Designing a nanobody against the putative quinol monooxygenase YgiN

Target, bacterial YgiN: MRTMVHVIATINLKPDTRTAFLALFHELVPKVLEEDGCISYTPTIDVDANLGDVQDGGREHTVTVVEAWESVEHLQAHLVAPHMNEYREQVKDMVTDMKVQVLAPA

Starting nanobody: QVQLQESGGGLVQPGGSLRLSCAASGFTSDYFLLSWVRQAPGEGREWVSRILIPGGVTYYADSVKGRFTIARDNVKNTLYLLMDSLKSDDTAVYYCARNNLFVLGVDYIKYWGQGTQVTVSS

Predicted structure:
Amino acid sequence: MRTMVHVIATINLKPDTRTAFLALFHELVPKVLEEDGCISYTPTIDVDANLGDVQDGGREHTVTVVEAWESVEHLQAHLVAPHMNEYREQVKDMVTDMKVQVLAPA
Amino acid sequence: QVQLQESGGGLVQPGGSLRLSCAASGFTSDYFLLSWVRQAPGEGREWVSRILIPGGVTYYADSVKGRFTIARDNVKNTLYLLMDSLKSDDTAVYYCARNNLFVLGVDYIKYWGQGTQVTVSS
């Protein structure tokens, strides 16, 4: 077993698709939470907290998924789970780009 | 660097069969999709099939289900498209493509081969 990891997944979407995307994503979340080694799996959107220049501007076409997994190996199994494949098909016409950061506690 | 090169295209009669190959190399990830995408004259790009790496789960467009088979030889790093029961509507340039697991839309695929022509004509 390896060290737990945090994951920041940044999903960029076509204009005017975020609400529909989140509806599908909310159906996915319970299935992911049942996966072995999933600690947390939370879709988020930008919120203006009035922090001035230290807060980057809001991203209207972005969903950020904040995740925690017991190990990199659990994350890797998640990537190829059948429900993830189904989800990707459901949202293929909405998602334009995705970036992932995999982070260890320091 | 990712390198993709197709071969195996040609002229075939309706009802015939053809096997396309794609030599694929330069991957730095164990998690990706390999795809076949086609473009008929005067048309946009149409996704045909893809295979998930690892695990080998395959997906097909409705227009080719039951007629086409995607497969990969991991030892040779070669992607295949076995095409059976070919129709005139299958005439197109066929591209091998690679995308990450997360972004499936044809317009967002970054890595493409040069294409191989398939012509189905009597």

The site on YgiN combines a helical surface, running from Gln76 to Asp93, with the strand residues Thr96, Asp97 and Met98 and the loop residues Lys14 and Val95. The nanobody's CDR1 and CDR2 loops face the helical surface, while CDR3 reaches across to the strand. Residues are numbered sequentially along each chain, without an antibody numbering scheme.

All structures and binding changes here are computed predictions, not laboratory measurements. Each mutant carries a substitution in the nanobody and is compared with the parent sequence, the best design up to that point.

1. Problem: Is predicted binding tighter or looser after Arg50→His? Solution: Neither, really. Arg50 in CDR2 forms a salt bridge with the target's Glu89, and histidine replaces it with a hydrogen bond to the same residue. A polar partner for this carboxylate seems to serve about as well as a charged one. The parent sequence keeps arginine.

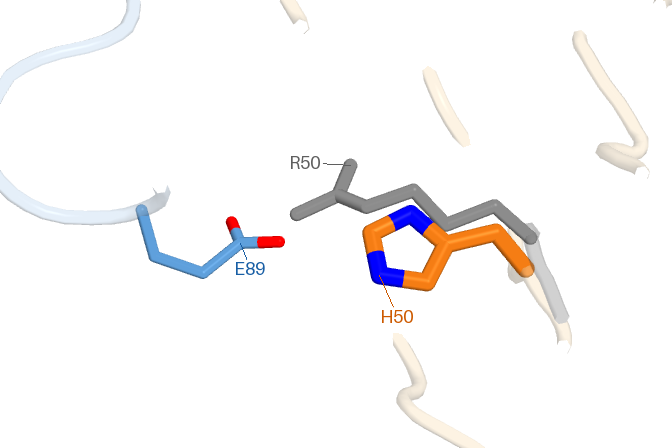
Arg50→His beside target Glu89, with the old side chain in gray, the new one in orange and the target in blue. Here and below, any dashes link polar atoms that lie close in one sampled model; the text counts only contacts that most of the models share.

2. Problem: Which direction does the predicted affinity move with Leu101→Glu? Solution: Steeply downward. Leu101 in CDR3 rests against the target's Leu79 and Arg88 and makes a backbone hydrogen bond to the latter. The mutant cannot be placed reliably on the target. Although glutamate might seem a match for arginine, burying its charge beside Leu79 probably costs too much. Leucine stays.

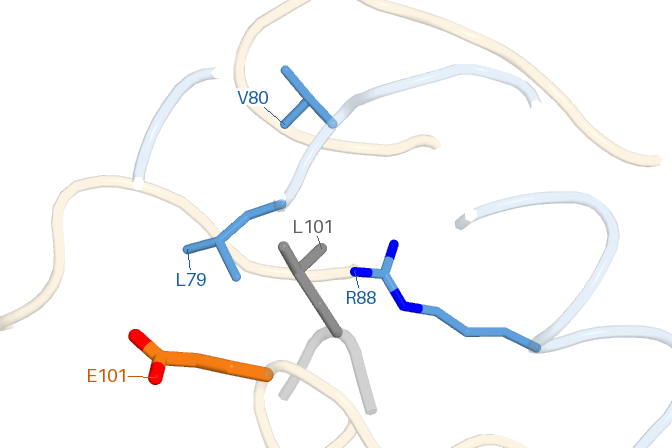
Leu101→Glu overlaid on the parent's pose, with target Leu79, Val80 and Arg88.

3. Problem: Indicate whether Tyr31→Phe raises, lowers, or preserves predicted binding. Solution: It preserves it. Either ring at this CDR1 position lies against the target's Gln76, Leu79 and Val80, which suggests that the hydroxyl adds little on this largely nonpolar patch. With nothing gained, tyrosine is retained.

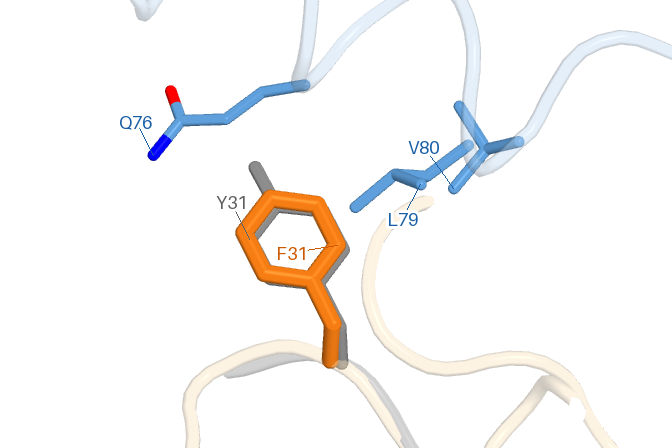
Tyr31→Phe with target Gln76, Leu79 and Val80.

4. Problem: Is modelled binding tighter or looser after Leu104→Tyr? Solution: Much looser. Leu104 in CDR3 nestles among the target's Arg88, Glu89 and Lys92, whose charged tips sit on hydrocarbon stems that can suit a leucine. The mutant yields no trustworthy complex, perhaps because the larger ring does not fit between them. The substitution is dropped.

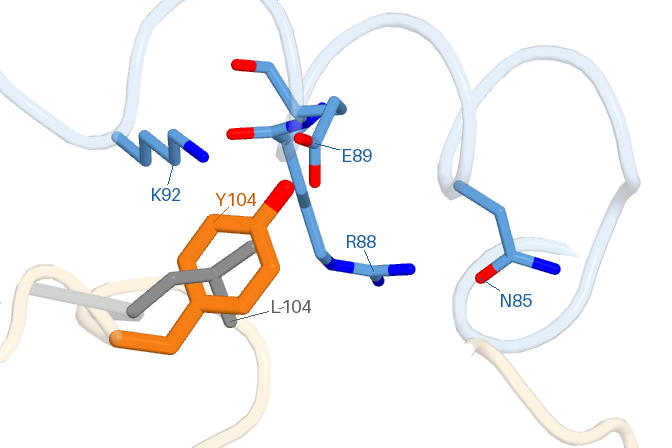
Leu104→Tyr with target Asn85, Arg88, Glu89 and Lys92.

5. Problem: Which way does the computed affinity move with Leu52→Ile? Solution: Nowhere; it stays about level. Leu52 in CDR2 touches the target's Val80, whereas isoleucine leans against Asn85. One modest contact appears to be traded for another, and the parent sequence is unchanged.

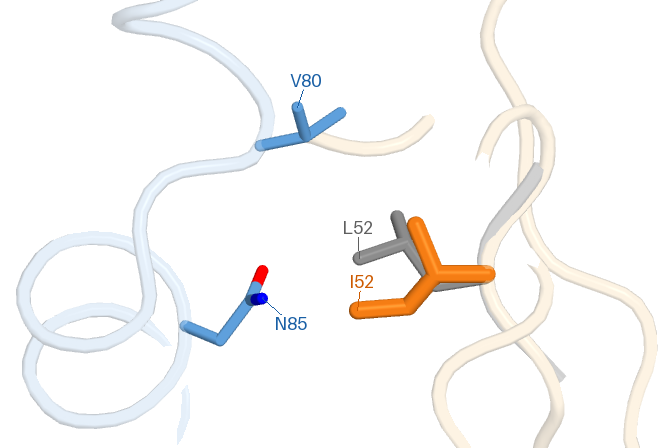
Leu52→Ile with target Val80 and Asn85.

6. Problem: Indicate whether Phe102→Arg raises, lowers, or preserves modelled binding. Solution: It lowers it sharply. Phe102 in CDR3 spans the target's Leu79 and Met98, both hydrophobic. With arginine, no dependable binding arrangement emerges, plausibly because this patch cannot compensate a charged group for the water it loses. Phenylalanine remains.

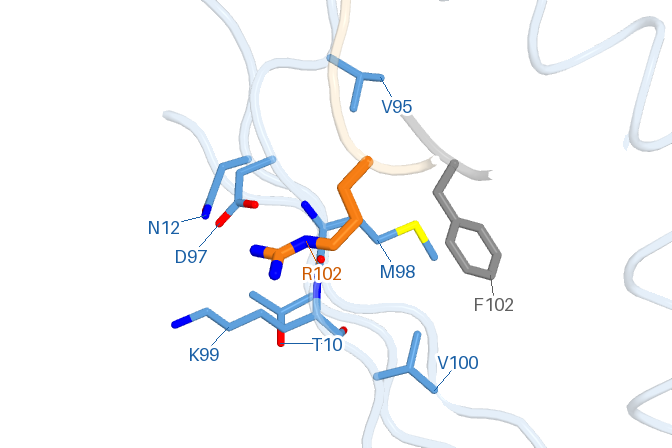
Phe102→Arg overlaid on the parent's pose, with target residues including Val95, Asp97 and Met98.

7. Problem: Is binding expected to be tighter or looser after Leu104→Pro? Solution: Far looser. The leucine that meets the target's Arg88, Glu89 and Lys92 is gone, and the nanobody's placement becomes uncertain. Proline has less reach and constrains the backbone. Since tyrosine also fares badly, the position seems to depend on leucine's particular shape, and leucine is kept.

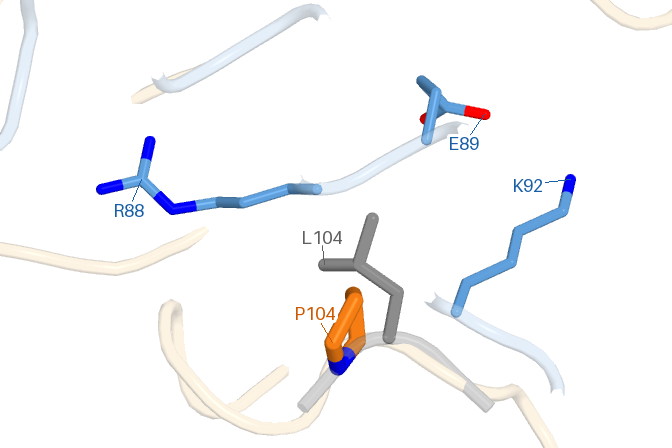
Leu104→Pro with target Arg88, Glu89 and Lys92.

8. Problem: Which direction does the predicted affinity move with Leu52→Phe? Solution: It essentially stays put. The ring gives up leucine's contact with the target's Val80 and only grazes Asn85 and Arg88. Elsewhere, nanobody Tyr59 settles against target Glu89, while nanobody Arg50 comes near the similarly charged target Lys92. These gains and losses may cancel, and the mutant is not adopted.

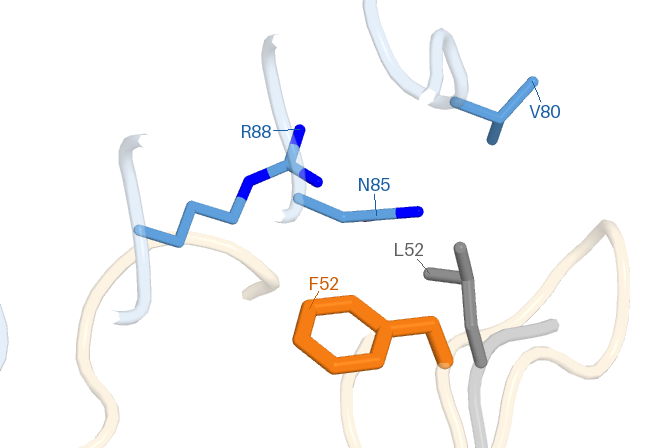
Leu52→Phe with target Val80, Asn85 and Arg88.

9. Problem: Indicate whether Leu52→Tyr raises, lowers, or preserves predicted binding. Solution: It raises it. In place of leucine's contact with the target's Val80, tyrosine lies against Asn85 and hydrogen-bonds to Glu89. Nanobody Tyr59 also gains contact with Glu89, but it does so in the phenylalanine mutant too, with no net benefit. The hydroxyl, a good donor for a carboxylate, is therefore the likely source of the gain. This mutant becomes the parent sequence.

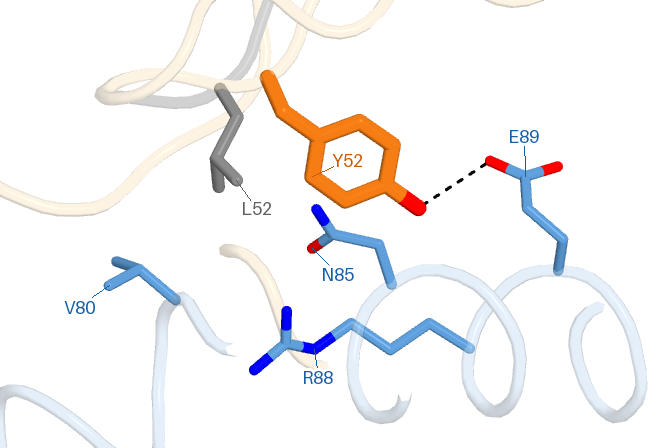
Leu52→Tyr with target Val80, Asn85, Arg88 and Glu89.

10. Problem: Is computed binding tighter or looser after Phe102→Thr? Solution: Looser. Threonine still touches the target's Met98 but no longer reaches Leu79. Together with the arginine result, this suggests that the position needs a side chain both large and nonpolar. Phenylalanine stays.

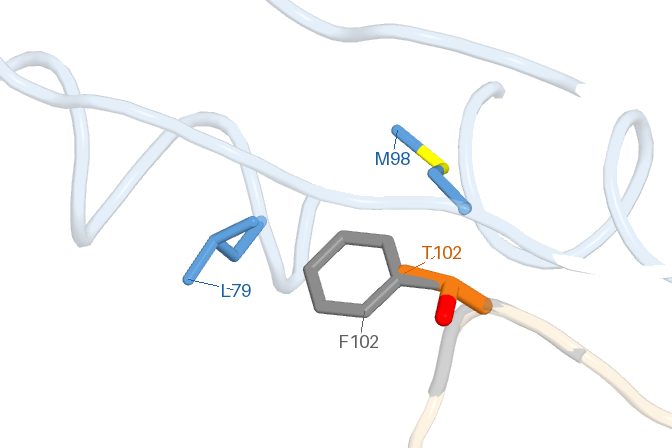
Phe102→Thr with target Leu79 and Met98.

11. Problem: Which way does the modelled affinity move with Tyr108→Lys? Solution: Downward. In the parent sequence, Tyr108 of CDR3 sits against the target's Thr96, and lysine does the same, so the contacts do not explain the loss. A flexible, charged chain may cover this surface less well than a broad ring. Tyrosine is retained.

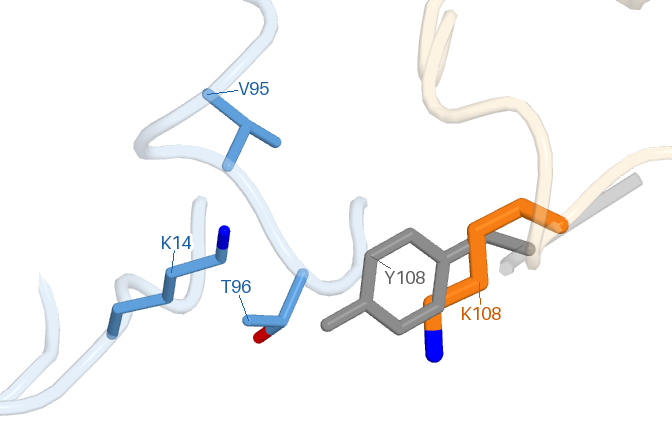
Tyr108→Lys with target Lys14, Val95 and Thr96.

12. Problem: Indicate whether Tyr59→Arg raises, lowers, or preserves computed binding. Solution: It lowers it greatly. Tyr59 in CDR2 rests on the target's Glu89. Arginine could in principle pair with that residue, yet the mutant has no reliable bound structure. Losing the ring, or adding positive charge near the nanobody's own Arg50, may be responsible. The substitution is discarded.

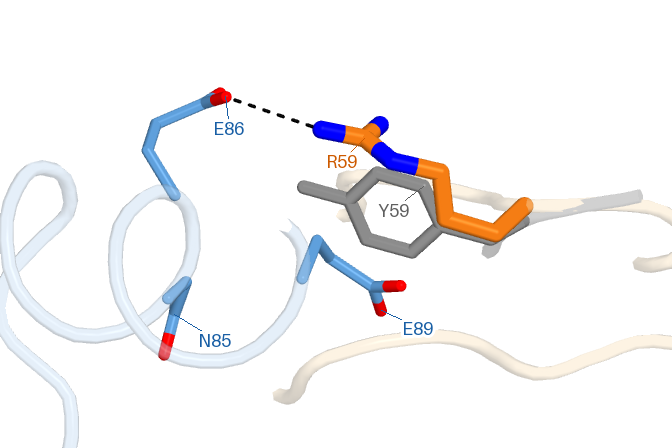
Tyr59→Arg with target Asn85, Glu86 and Glu89.

13. Problem: Is predicted binding tighter or looser after Tyr108→His? Solution: Looser. Histidine keeps the contact with the target's Thr96 and even adds a hydrogen bond to its backbone, leaving the decline unexplained by contacts alone. As with lysine, the absence of tyrosine's large aromatic surface may matter more. The parent sequence stands.

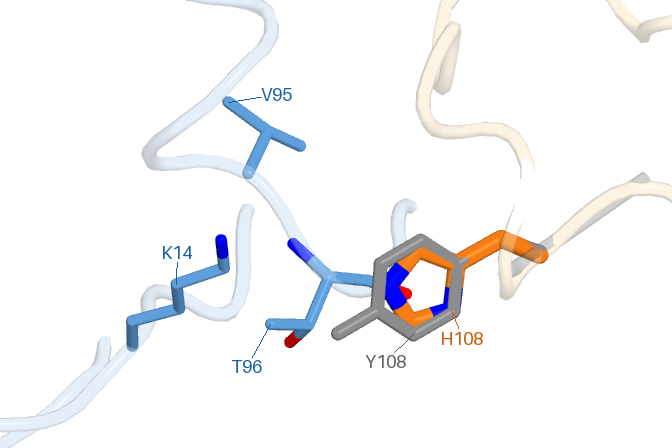
Tyr108→His with target Lys14, Val95 and Thr96.

14. Problem: Which direction does the expected affinity move with Val103→Ile? Solution: A long way downward. Val103 in CDR3 lies against Asp97 on the target's strand, and isoleucine touches both Asp97 and Met98. Nothing in these contacts accounts for so large a fall, though the fit may be too close for even one more carbon. Valine is kept.

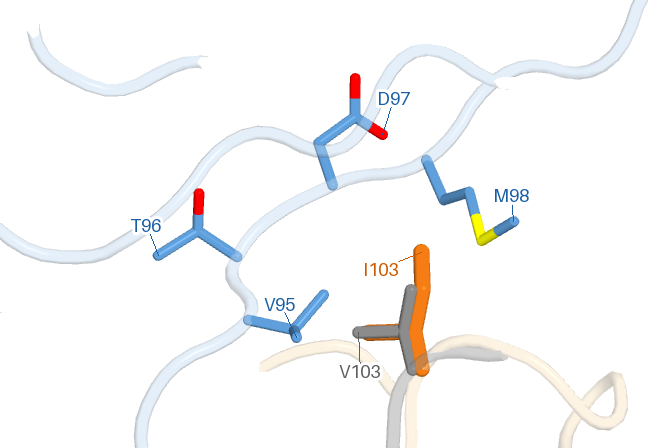
Val103→Ile with target Val95, Thr96, Asp97 and Met98.

15. Problem: Indicate whether Val103→Tyr raises, lowers, or preserves predicted binding. Solution: It lowers it severely. Valine's contact with the target's Asp97 gives way to a complex too uncertain to interpret. If space beside the strand is limited, as the isoleucine result suggests, a ring would be hard to accommodate. Valine again stays.

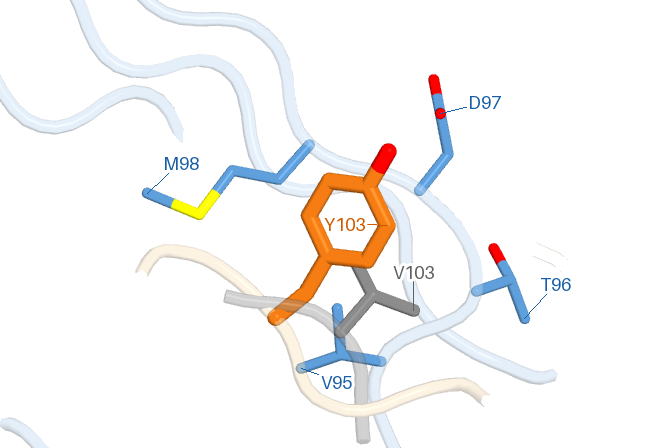
Val103→Tyr with target Val95, Thr96, Asp97 and Met98.

16. Problem: Is modelled binding tighter or looser after Val103→Pro? Solution: Much looser. Whereas valine sits against the target's Asp97, the proline mutant finds no convincing placement. Proline is close to valine in size, so bulk cannot explain every loss here. The position probably needs both a compact side chain and a backbone geometry that proline disturbs. The parent sequence is unchanged.

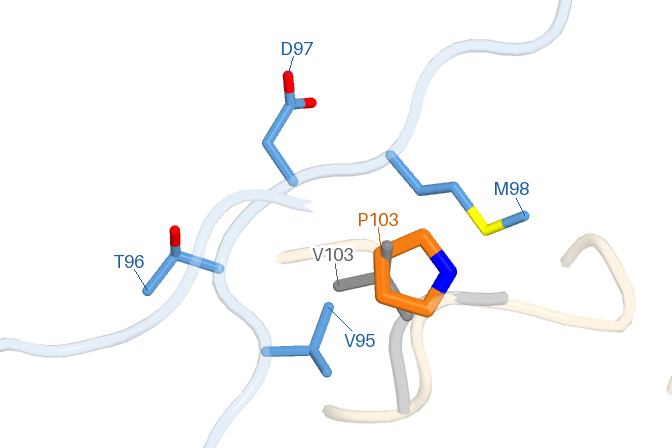
Val103→Pro with target Val95, Thr96, Asp97 and Met98.

17. Problem: Which way does the predicted affinity move with Gly105→Asp? Solution: Upward. Gly105 in CDR3 only brushes the target's Lys92, while aspartate forms a salt bridge with the target's Lys14. Nanobody Val103 also gains contact with target Thr96. The new carboxylate lies near the target's negative Asp93, but the gains apparently outweigh that repulsion. Asp105 joins Tyr52 in the parent sequence.

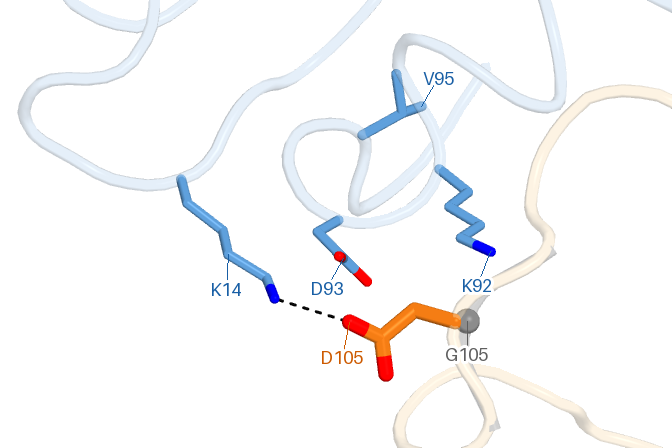
Gly105→Asp with target Lys14, Lys92, Asp93 and Val95.

18. Problem: Indicate whether Arg50→His raises, lowers, or preserves predicted binding in this new parent sequence. Solution: It preserves it. The salt bridge to the target's Glu89 again becomes a hydrogen bond, and the close approach of like charges at the target's Lys92 disappears. Weaker attraction may be balanced by reduced repulsion. Arginine remains.

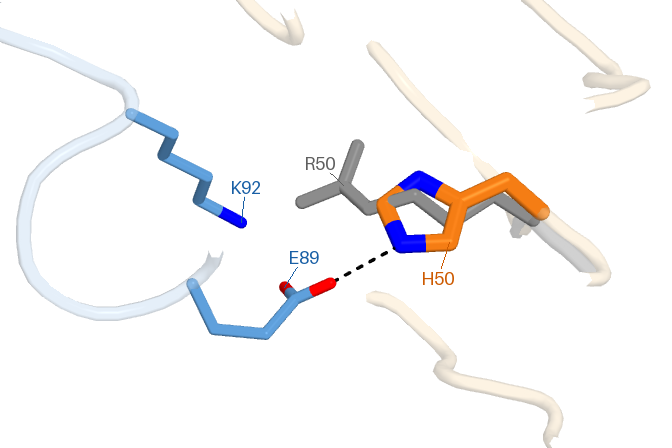
Arg50→His with target Glu89 and Lys92.

The best design overall is Leu52→Tyr/Gly105→Asp. Its predicted binding is far better than that of the starting nanobody, although the modelled interface carries only moderate confidence.

Final nanobody: QVQLQESGGGLVQPGGSLRLSCAASGFTSDYFLLSWVRQAPGEGREWVSRIYIPGGVTYYADSVKGRFTIARDNVKNTLYLLMDSLKSDDTAVYYCARNNLFVLDVDYIKYWGQGTQVTVSS

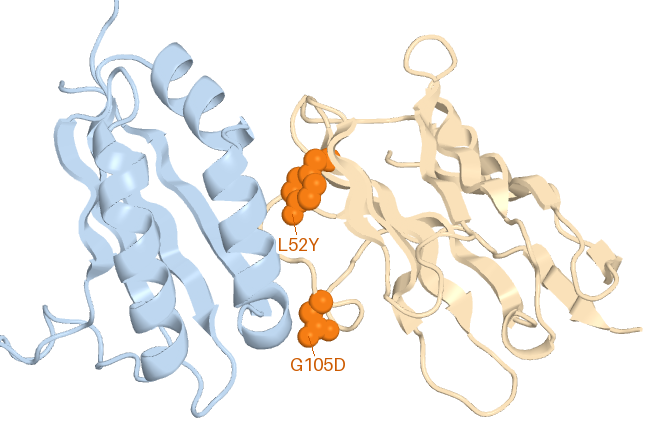
The whole final complex, with YgiN in pale blue, the nanobody in pale orange and the Leu52→Tyr/Gly105→Asp side chains as orange spheres.

Against this target, the predictions favor a closely fitted, nonpolar core in CDR3. Nanobody Leu101 and Leu104 lie along the target's helical surface around Arg88, the large ring of Phe102 spans target Leu79 and Met98, and compact Val103 meets the strand at Thr96 and Asp97. Tyrosines at nanobody positions 59 and 108 support this core, against target Glu89 and Thr96 respectively.

Around the core, the predictions favor well-placed polar groups: a tyrosine at position 52 to hydrogen-bond with target Glu89, and an aspartate at 105 to pair with target Lys14. There is more latitude at nanobody position 31, which accepts tyrosine or phenylalanine, and at 50, which accepts arginine or histidine.

The substitutions to avoid in the nanobody, on these predictions, are glutamate at 101, arginine or threonine at 102, larger side chains or proline at 103 and 104, arginine at 59, and lysine or histidine at 108. A charged residue on the target does not by itself call for an opposite charge on the binder. The favored design adds polar partners while leaving the nonpolar core intact.